The target is a DUF6438 domain-containing protein from Alteromonadales.

Target sequence: MVADSPTKAQVISFSRGTCYGTCPVYDFYIFPDDNFVFIGHAHVIKMGAYRGTLEKGTYKSLINLVDNNNFLKLSRIGYFGKSHSKEATFKCGSYKTDHSTVSIGIQLQEAELEVTHNLGCSDFPEEQVIVNMFAKFEQVVVLNGKGLI

Starting minibinder sequence: MKKKKIDKDGLEEITLPEFFQILFEELKKKNSEEKAKKLLRKKIERMIKRGGYKDEIEYFMKNYLQ

Backbone model:
């Protein structure tokens, strides 16, 4: 019996971390009723915490997106960046320092599934799926016209 | 007279304690209160590591999470 599924999520999160320079740093939380919370940390238009409402059906569409992209399988690797361990099986094909990390988190009852991509890490099999999925998450932050970033 | 202000874009500025309460109530829908507190603490600890808002976060943890 498969117990872990993105369709059972209580909360979705999408986060951008620091880089060298002026990249946006924020957290974005999306709830099943299509309410959200945005928390701006640096280099965003809205500094601080804000709540608002997304277009109806947005939460469900994002859940379907991550499910359709094998998020559970991706989350078993979890971190797509430079490995410091010789035991790690994942390795970037190419790596550049000083890039942000970007993360999607799916909060389940017993666990949190998380996929993090260090944007300096490239040339690996899952790259295009991850980049495309994360781009759709950021479109939600940008294209809802809230003036957040 | 104190009114919540929703700006022209439909946004309401909130405090971090208000965000933590929103998140806590969502977690409690499928978890016991004790477990919801543990999950919330883990998320708050990640925010502390990210930087910014440290004083507000530490105040909330000291006064509302035990």
């Amino acid at each position: 019996m498969v117990a872990d599924s993105p369709t059972k999520a209580q909360v979705i999160s999408f986060s951008r971390g620091t880089c060298y320079g002026t990249c946006p740093v924020y957290d974005f939380y999306i709830f099943p009723d299509d309410n959200f919370v945005f928390i701006g940390h640096a280099h965003v238009i809205k500094m601080g915490a804000y709540r608002g409402t997304l277009e109806k059906g947005t939460y469900k569409s994002l859940i379907n997106l991550v499910d359709n992209n094998n998020f559970l399988k991706l989350s078993r690797i979890g971190y797509f960046g430079k490995s410091h361990s010789k035991e790690a099986t994942f390795k970037c094909g190419s790596y550049k320092t000083d890039h942000s990390t970007v993360s999607i988190g799916i909060q389940l009852q017993e666990a949190e599934l998380e996929v993090t991509h260090n944007l300096g890490c490239s040339d690996f099999p899952e790259e295009q799926v991850i980049v495309n999925m994360f781009a759709k998450f950021e479109q939600v932050v940008v294209l809802n016209g809230k003036g957040l970033i | 007279m104190k009114k919540k202000k929703i700006d022209k874009d439909g946004l309401e500025e909130i405090t971090l304690p208000e965000f933590f309460q929103i998140l806590f109530e969502e977690l409690k829908k499928k978890n016991s209160e004790e477990k919801a507190k543990k999950l919330l603490r883990k998320k708050i600890e990640r925010m502390i590591k990210r930087g910014g808002y440290k004083d507000e976060i530490e105040y909330f943890m000291k006064n509302y999470l035990q």

All structures and outcomes here are computed rather than measured, with each effect drawn from a comparison of predicted interfaces.

## Round 1: K30Y and K43Q

Do K30Y in the binder's first helix and K43Q in its second leave affinity intact?

Result: Yes, predicted affinity is intact. Y30 rests against target Q10 as the lysine did, but loses a backbone hydrogen bond with target Q109. Q43 trades a salt bridge with target E112 for hydrogen bonds to target Y29, Q107 and E112. The edits may be neutral or may cancel. The starting design remains the baseline.

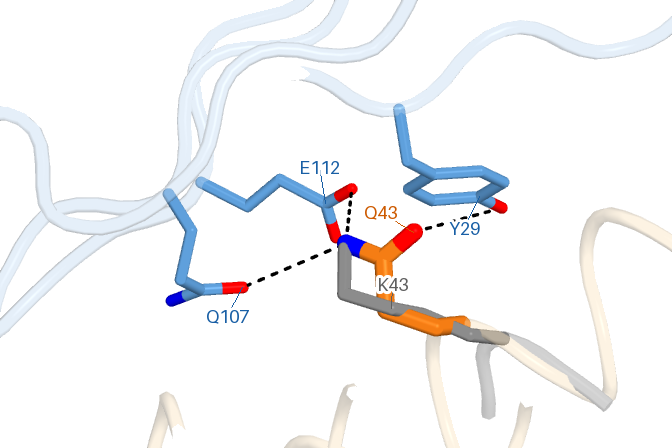
K43Q near target Y29, Q107 and E112, with the old side chain gray, the new one orange and target residues blue. Each close-up shows one of several predicted models, with close polar atoms joined by dashes; a bond that most other predictions lack is treated as absent in the text.

## Round 2: F19R and K35N

Do F19R in the first helix and K35N in the second strengthen or weaken the complex?

Result: They weaken it in the model and are dropped. F19 lies against target Y29, V37 and I39; arginine keeps only I39 of these and pairs with target D27. N35 gives up a salt bridge to target E110 and a hydrogen bond to the target's Q109 backbone. Either a charge beside a hydrophobic patch or the lost lysine could be responsible.

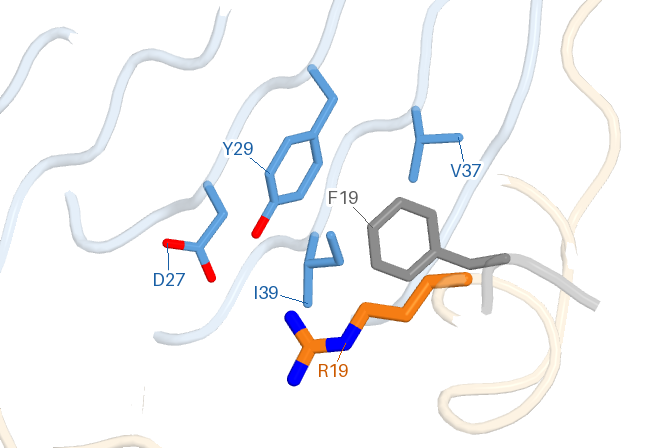
F19R with target D27, Y29, V37 and I39.

## Round 3: E12Q and K43R

Do E12Q in the opening loop and K43R give better affinity than the baseline?

Result: No, predicted affinity is about equal, and neither is kept. Position 12 bonds to target R51 backbone to backbone, which glutamine does equally well. R43 preserves the salt bridge with target E112 while leaning on target Y29 instead of Q107.

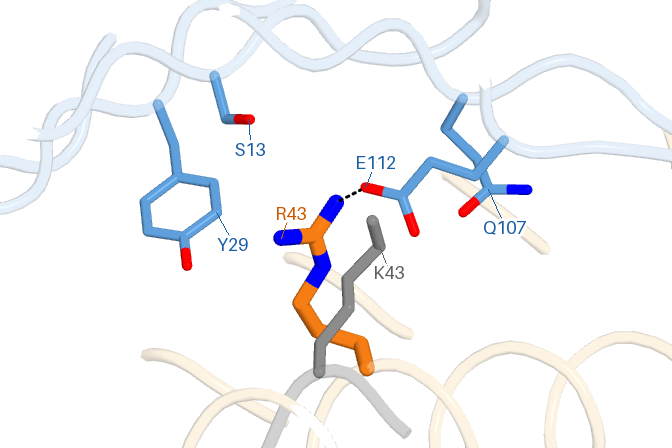
K43R with target S13, Y29, Q107 and E112.

## Round 4: R46Q

Does R46Q, in the second helix, leave affinity intact?

Result: Yes, modelled affinity holds. Arginine forms salt bridges with target E112 and E114, whereas glutamine only grazes E112. These pairs seem to add little, perhaps because water competes for the charges. The baseline is unchanged.

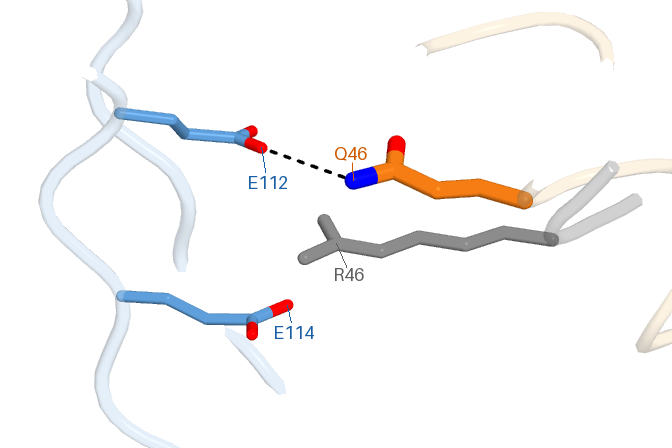
R46Q with target E112 and E114.

## Round 5: L23M

Does L23M, in the first helix, strengthen or weaken the complex?

Result: It is predicted to do neither, so leucine stays. Flexible methionine keeps the contact with target V11 and also reaches target Y29 and F31. Binder L16 and M47 meanwhile slip off target I39, which may offset the gain.

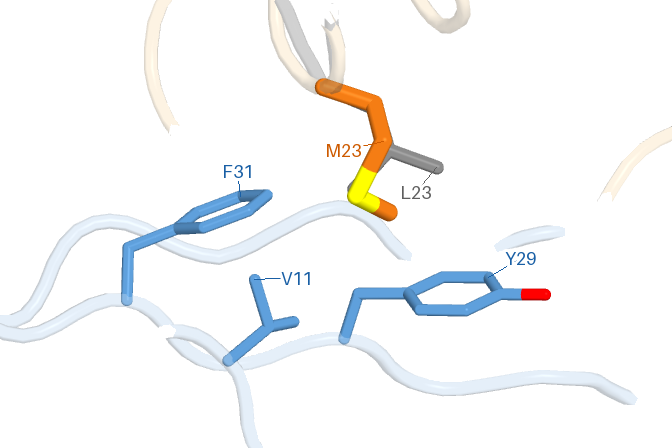
L23M with target V11, Y29 and F31.

## Round 6: D9T

Does D9T, in the opening loop, improve on the baseline's affinity?

Result: No, computed affinity is about equal. D9 touches target K146 and shares a backbone hydrogen bond with it, while threonine makes no lasting contact. That attachment appears dispensable. The edit is not kept.

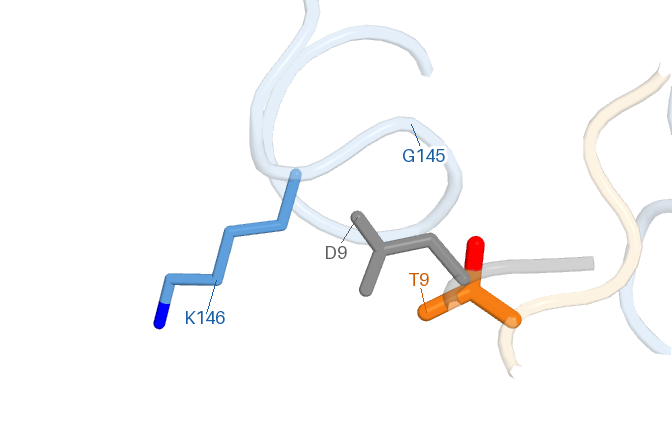
D9T with target G145 and K146.

## Round 7: L11E and N31F

Does affinity survive L11E in the opening loop and N31F between the helices?

Result: Yes, it is predicted to be intact. L11 sits against target F36, K46 and K146; glutamate keeps F36, reaches L148 and forms a salt bridge with K46. F31 of the binder replaces a hydrogen bond to target Q10 with packing against target Q10, Q107 and Q109. The exchanges bring no net gain, and the baseline stands.

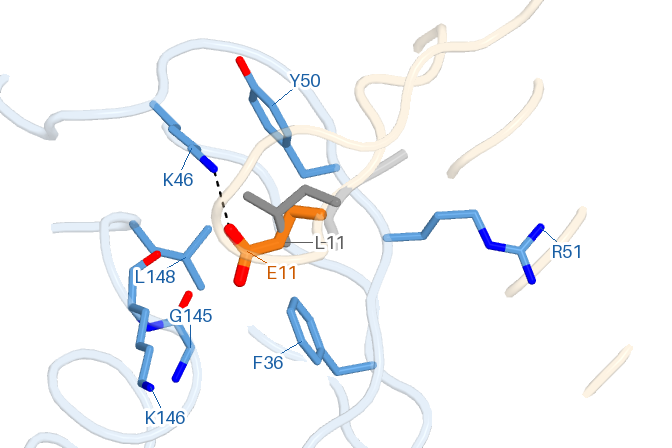
L11E with target F36, K46, K146 and L148 and their neighbors.

## Round 8: L11Q and E12K

Do the loop edits L11Q and E12K strengthen or weaken the complex?

Result: Neither, in the model, and they are set aside. Q11 stays on target F36 and hydrogen-bonds to target K46 and the backbone of G145 and K146. K12 stops packing against target R51 but keeps the backbone bond, which may be why reversing the charge is tolerated.

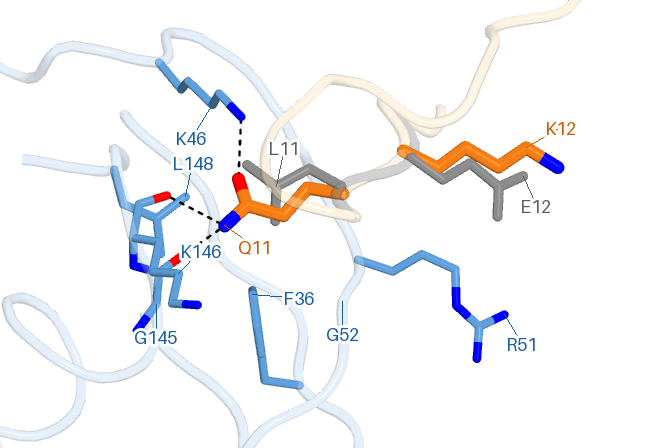
L11Q and E12K with target F36, K46, R51 and K146 and their neighbors.

## Round 9: I14F and I22W

Do I14F in the opening loop and I22W in the first helix give better affinity than the baseline?

Result: No, predicted affinity is far poorer, and both are discarded. F14 retains isoleucine's contacts with target V37, A49, Y50 and R51. W22 keeps target F31 but loses R51. Farther along the helix, binder L23 leaves target V11, and E26 and L27 lose backbone bonds with target Q10. The added bulk may unseat the helix, though neither edit can be singled out.

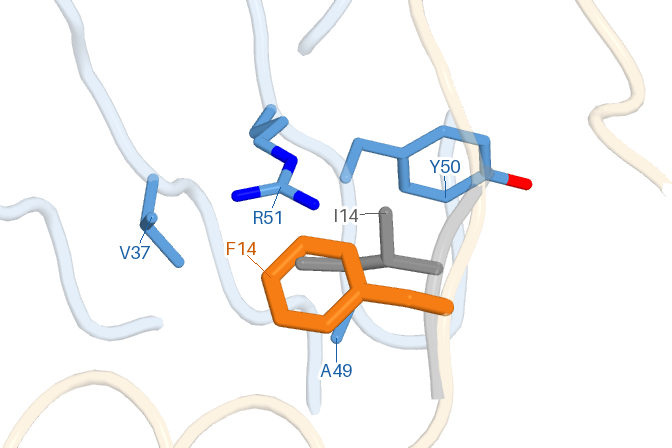
I14F with target V37, A49, Y50 and R51.

## Round 10: L11K and E26Q

Do L11K and the first-helix edit E26Q leave affinity intact?

Result: No, predicted affinity drops, so neither is kept. K11 still touches target F36 and bonds to the target's K146 backbone, but loses target K46. Repulsion from these lysines is plausible, since glutamate and glutamine were tolerated here. However, Q26 also loses a backbone bond with target Q10, while staying on target F31, so the cause is uncertain.

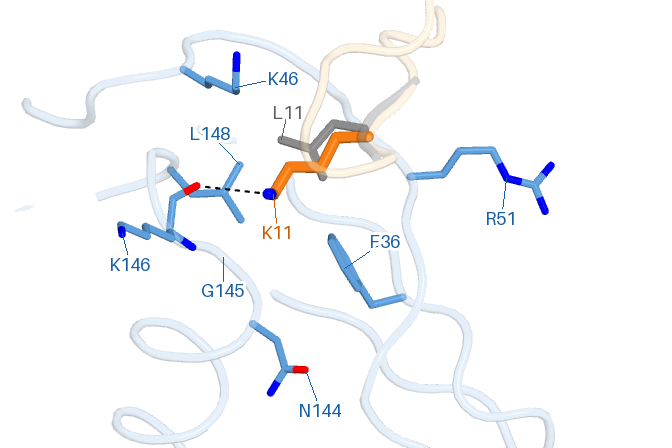
L11K with target F36, K46, K146 and L148 and their neighbors.

## Round 11: D9N

Does D9N strengthen or weaken the complex?

Result: It does neither in the prediction. Asparagine hydrogen-bonds to the backbone of target K146 but no longer packs against that residue. As with threonine, removing the charge seems to matter little. D9 stays.

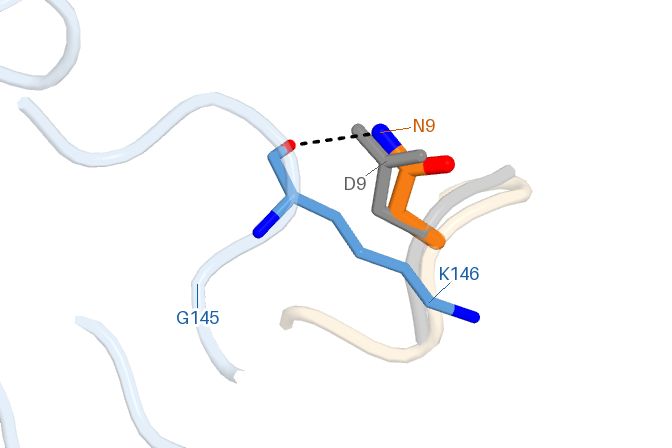
D9N with target G145 and K146.

## Round 12: E13Q

Does E13Q, in the opening loop, give better affinity than the baseline?

Result: No, modelled affinity is about equal. These similarly shaped side chains both lie against target Y50, a contact that apparently needs no charge. The baseline is unchanged.

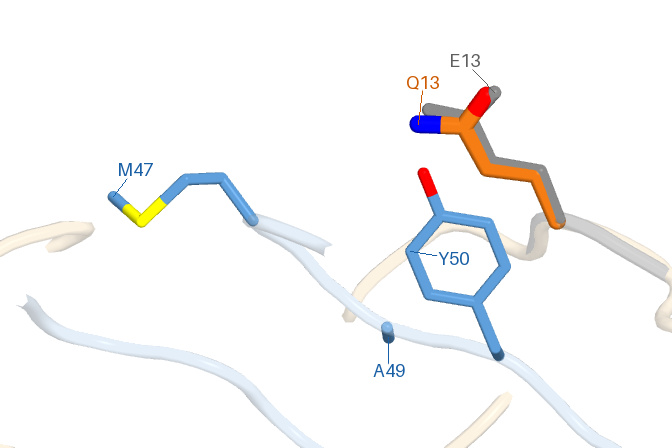
E13Q with target M47, A49 and Y50.

## Round 13: K30Y

Does K30Y on its own leave affinity intact?

Result: Predicted affinity actually increases, and this becomes the baseline. Tyrosine packs against target Q10, perhaps offering a broader surface than lysine, and gives up the bond with target Q109. Binder F19 gains target F38 and A49, and I22 gains target V37, so the helix may sit better overall. In hindsight, K43Q probably masked this benefit in round 1.

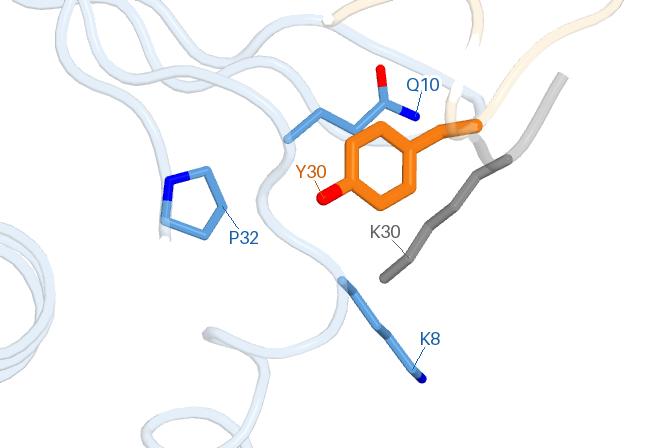
K30Y with target K8, Q10 and P32.

## Round 14: F19G and G52A

Do F19G and G52A, in the binder's closing loop, strengthen or weaken the complex?

Result: They strengthen it in the model, and both join the baseline. Glycine surrenders the ring's packing on target Y29, V37, F38, I39 and A49, but binder F20 now meets target I39. The methyl of A52 turns a glancing contact with target H41 into packing. Either edit could supply the gain, but the ring at 19 is evidently not essential.

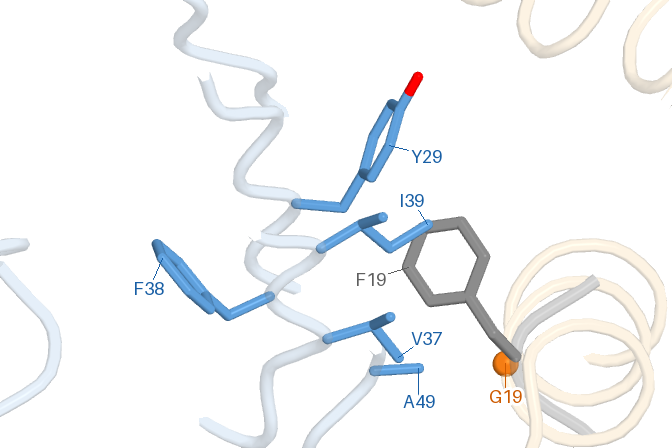
F19G with target Y29, V37, F38, I39 and A49.

## Round 15: K42R

Does K42R, in the second helix, give better affinity than the baseline?

Result: No, predicted affinity is poorer, so lysine stays. Neither side chain holds a steady contact with the target. Binder Y53 loses its packing on target I39 and its bond to the target's G40 backbone, but the contacts do not explain how the edit causes this.

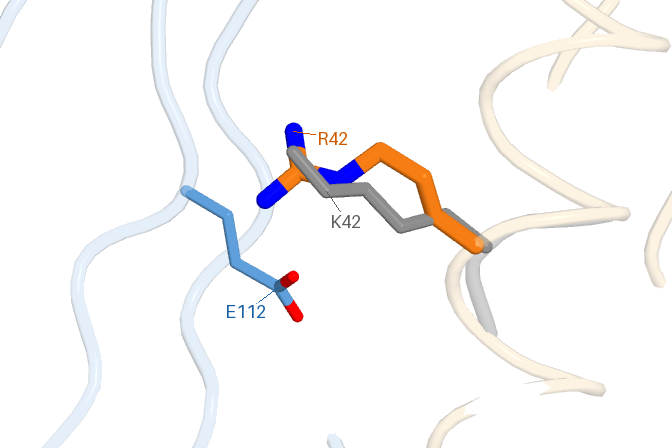
K42R with target E112.

## Round 16: D9Y and I14Q

Do the loop edits D9Y and I14Q leave affinity intact?

Result: Yes, computed affinity is intact. Y9 touches target K146 without the former hydrogen bond. Q14 keeps the backbone pairing with target A49 and the packing on A49, Y50 and R51, suggesting that position 14 need not be hydrophobic. Neither edit is carried forward.

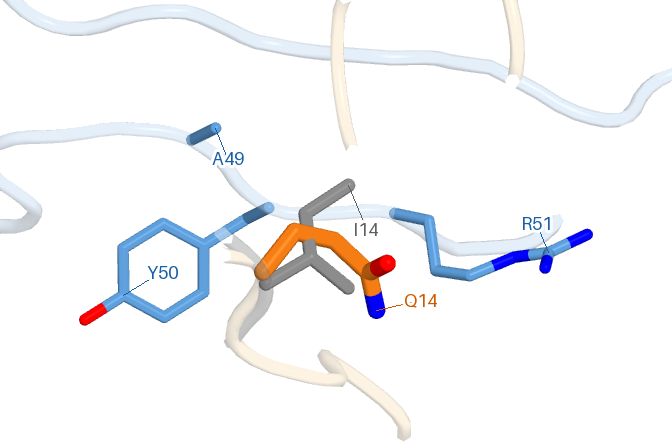
I14Q with target A49, Y50 and R51.

## Round 17: L27Y

Does L27Y, in the first helix, strengthen or weaken the complex?

Result: It is predicted to do neither. Tyrosine packs against target V11 and Q107, which leucine only brushes, but binder K43 loses its hold on Q107. One contact may simply replace another. The baseline stands.

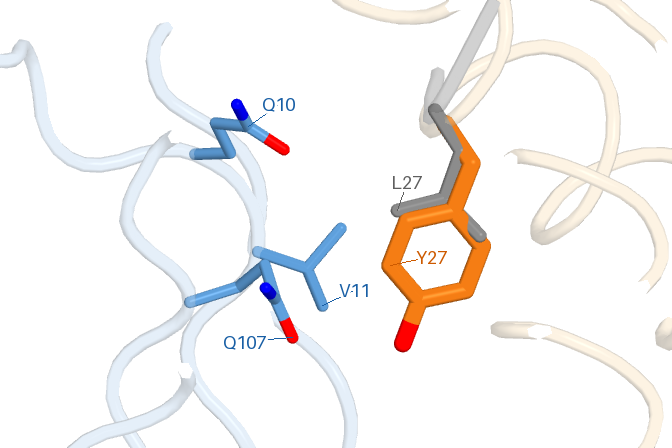
L27Y with target Q10, V11 and Q107.

## Round 18: G10N and I22W

Do G10N in the opening loop and I22W improve on the baseline's affinity?

Result: No, predicted affinity is about equal, and neither is kept. N10, like glycine, only skims the target around R51. W22 keeps target V37 and R51 but loses F31. Tryptophan is tolerated here, so the drop in round 9 may reflect I14F, the combination, or the earlier baseline.

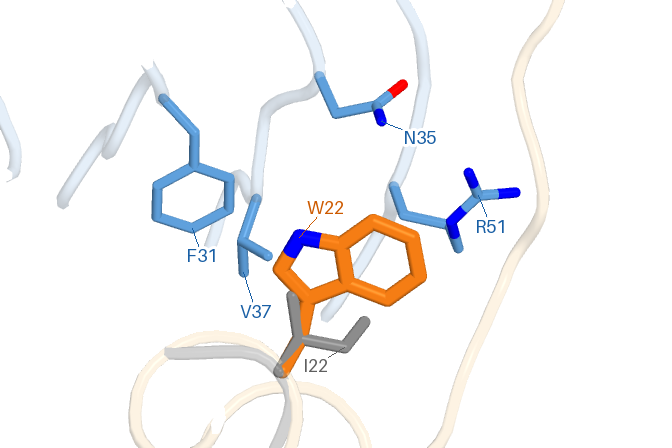
I22W with target F31, N35, V37 and R51.

## Round 19: L11V and R50K

Do L11V and the second-helix edit R50K leave affinity intact?

Result: Predicted affinity actually rises, and both are kept. Binder V11 stays on target K46 and trades target F36 and L148 for Y50 and K146. K50 keeps arginine's salt bridge with target D27 and packing on V25 and H41, but hydrogen-bonds to the target backbone at R16 and Y26 instead of to S15. Binder E12 also gains a salt bridge with target R51. Lysine's compact tip may suit the backbone carbonyls, though the edits' shares cannot be separated.

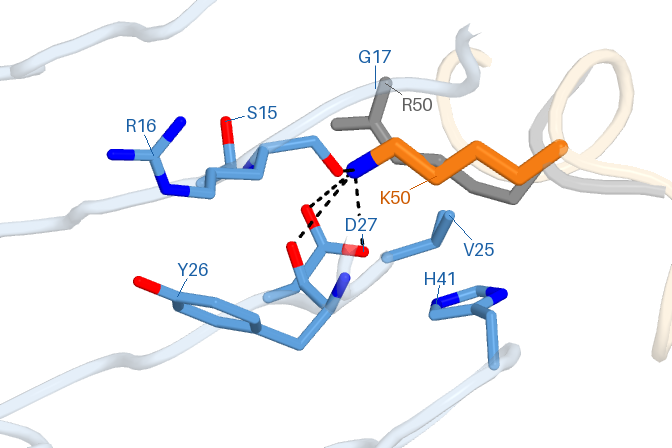
R50K with target S15, R16, G17, V25, Y26, D27 and H41.

## What this target wants

The best design carries L11V, F19G, K30Y, R50K and G52A. It is predicted to bind far better than the start, with a confidently modelled interface.

Final sequence: MKKKKIDKDGVEEITLPEGFQILFEELKKYNSEEKAKKLLRKKIERMIKKGAYKDEIEYFMKNYLQ

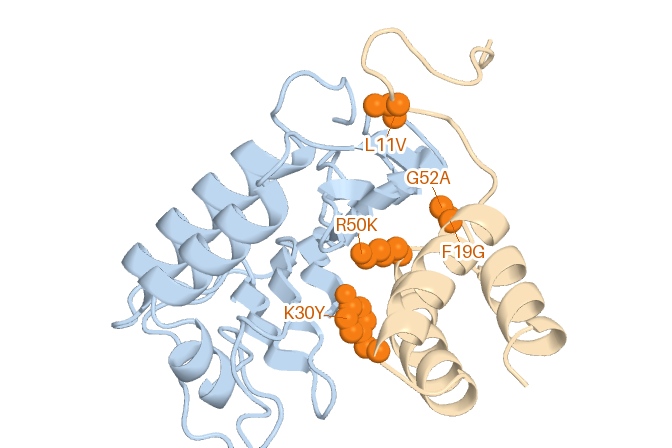
The final complex, with the target pale blue, the binder pale orange and side chains that differ from the start as orange spheres.

The predictions favor an opening loop whose backbone at 12 and 14 pairs with target R51 and A49, with some freedom in the side chains. Hydrophobic binder residues L16, F20, I22, L23, L27 and M47 cover the target's strand face at V11, Y29, F31, V37 and I39. Tyrosine at 30, against target Q10, is the only gain traced to a single edit.

At the binder's far end, the models favor lysine at 50 by target D27, with A52 and Y53 against target H41. Small residues appear to suit 11 and 19, although these, like K50 and A52, arrived in pairs. A positive residue at 43 facing target E112 seems worth keeping, while the charges at 9, 13 and 46 matter little.

The predictions disfavor arginine at 42 and, most strongly, large aromatics at 14 and 22 together. They also count against F19R with K35N and L11K with E26Q, which suggests caution about placing positive charge beside the target's hydrophobic face or its K46 and K146.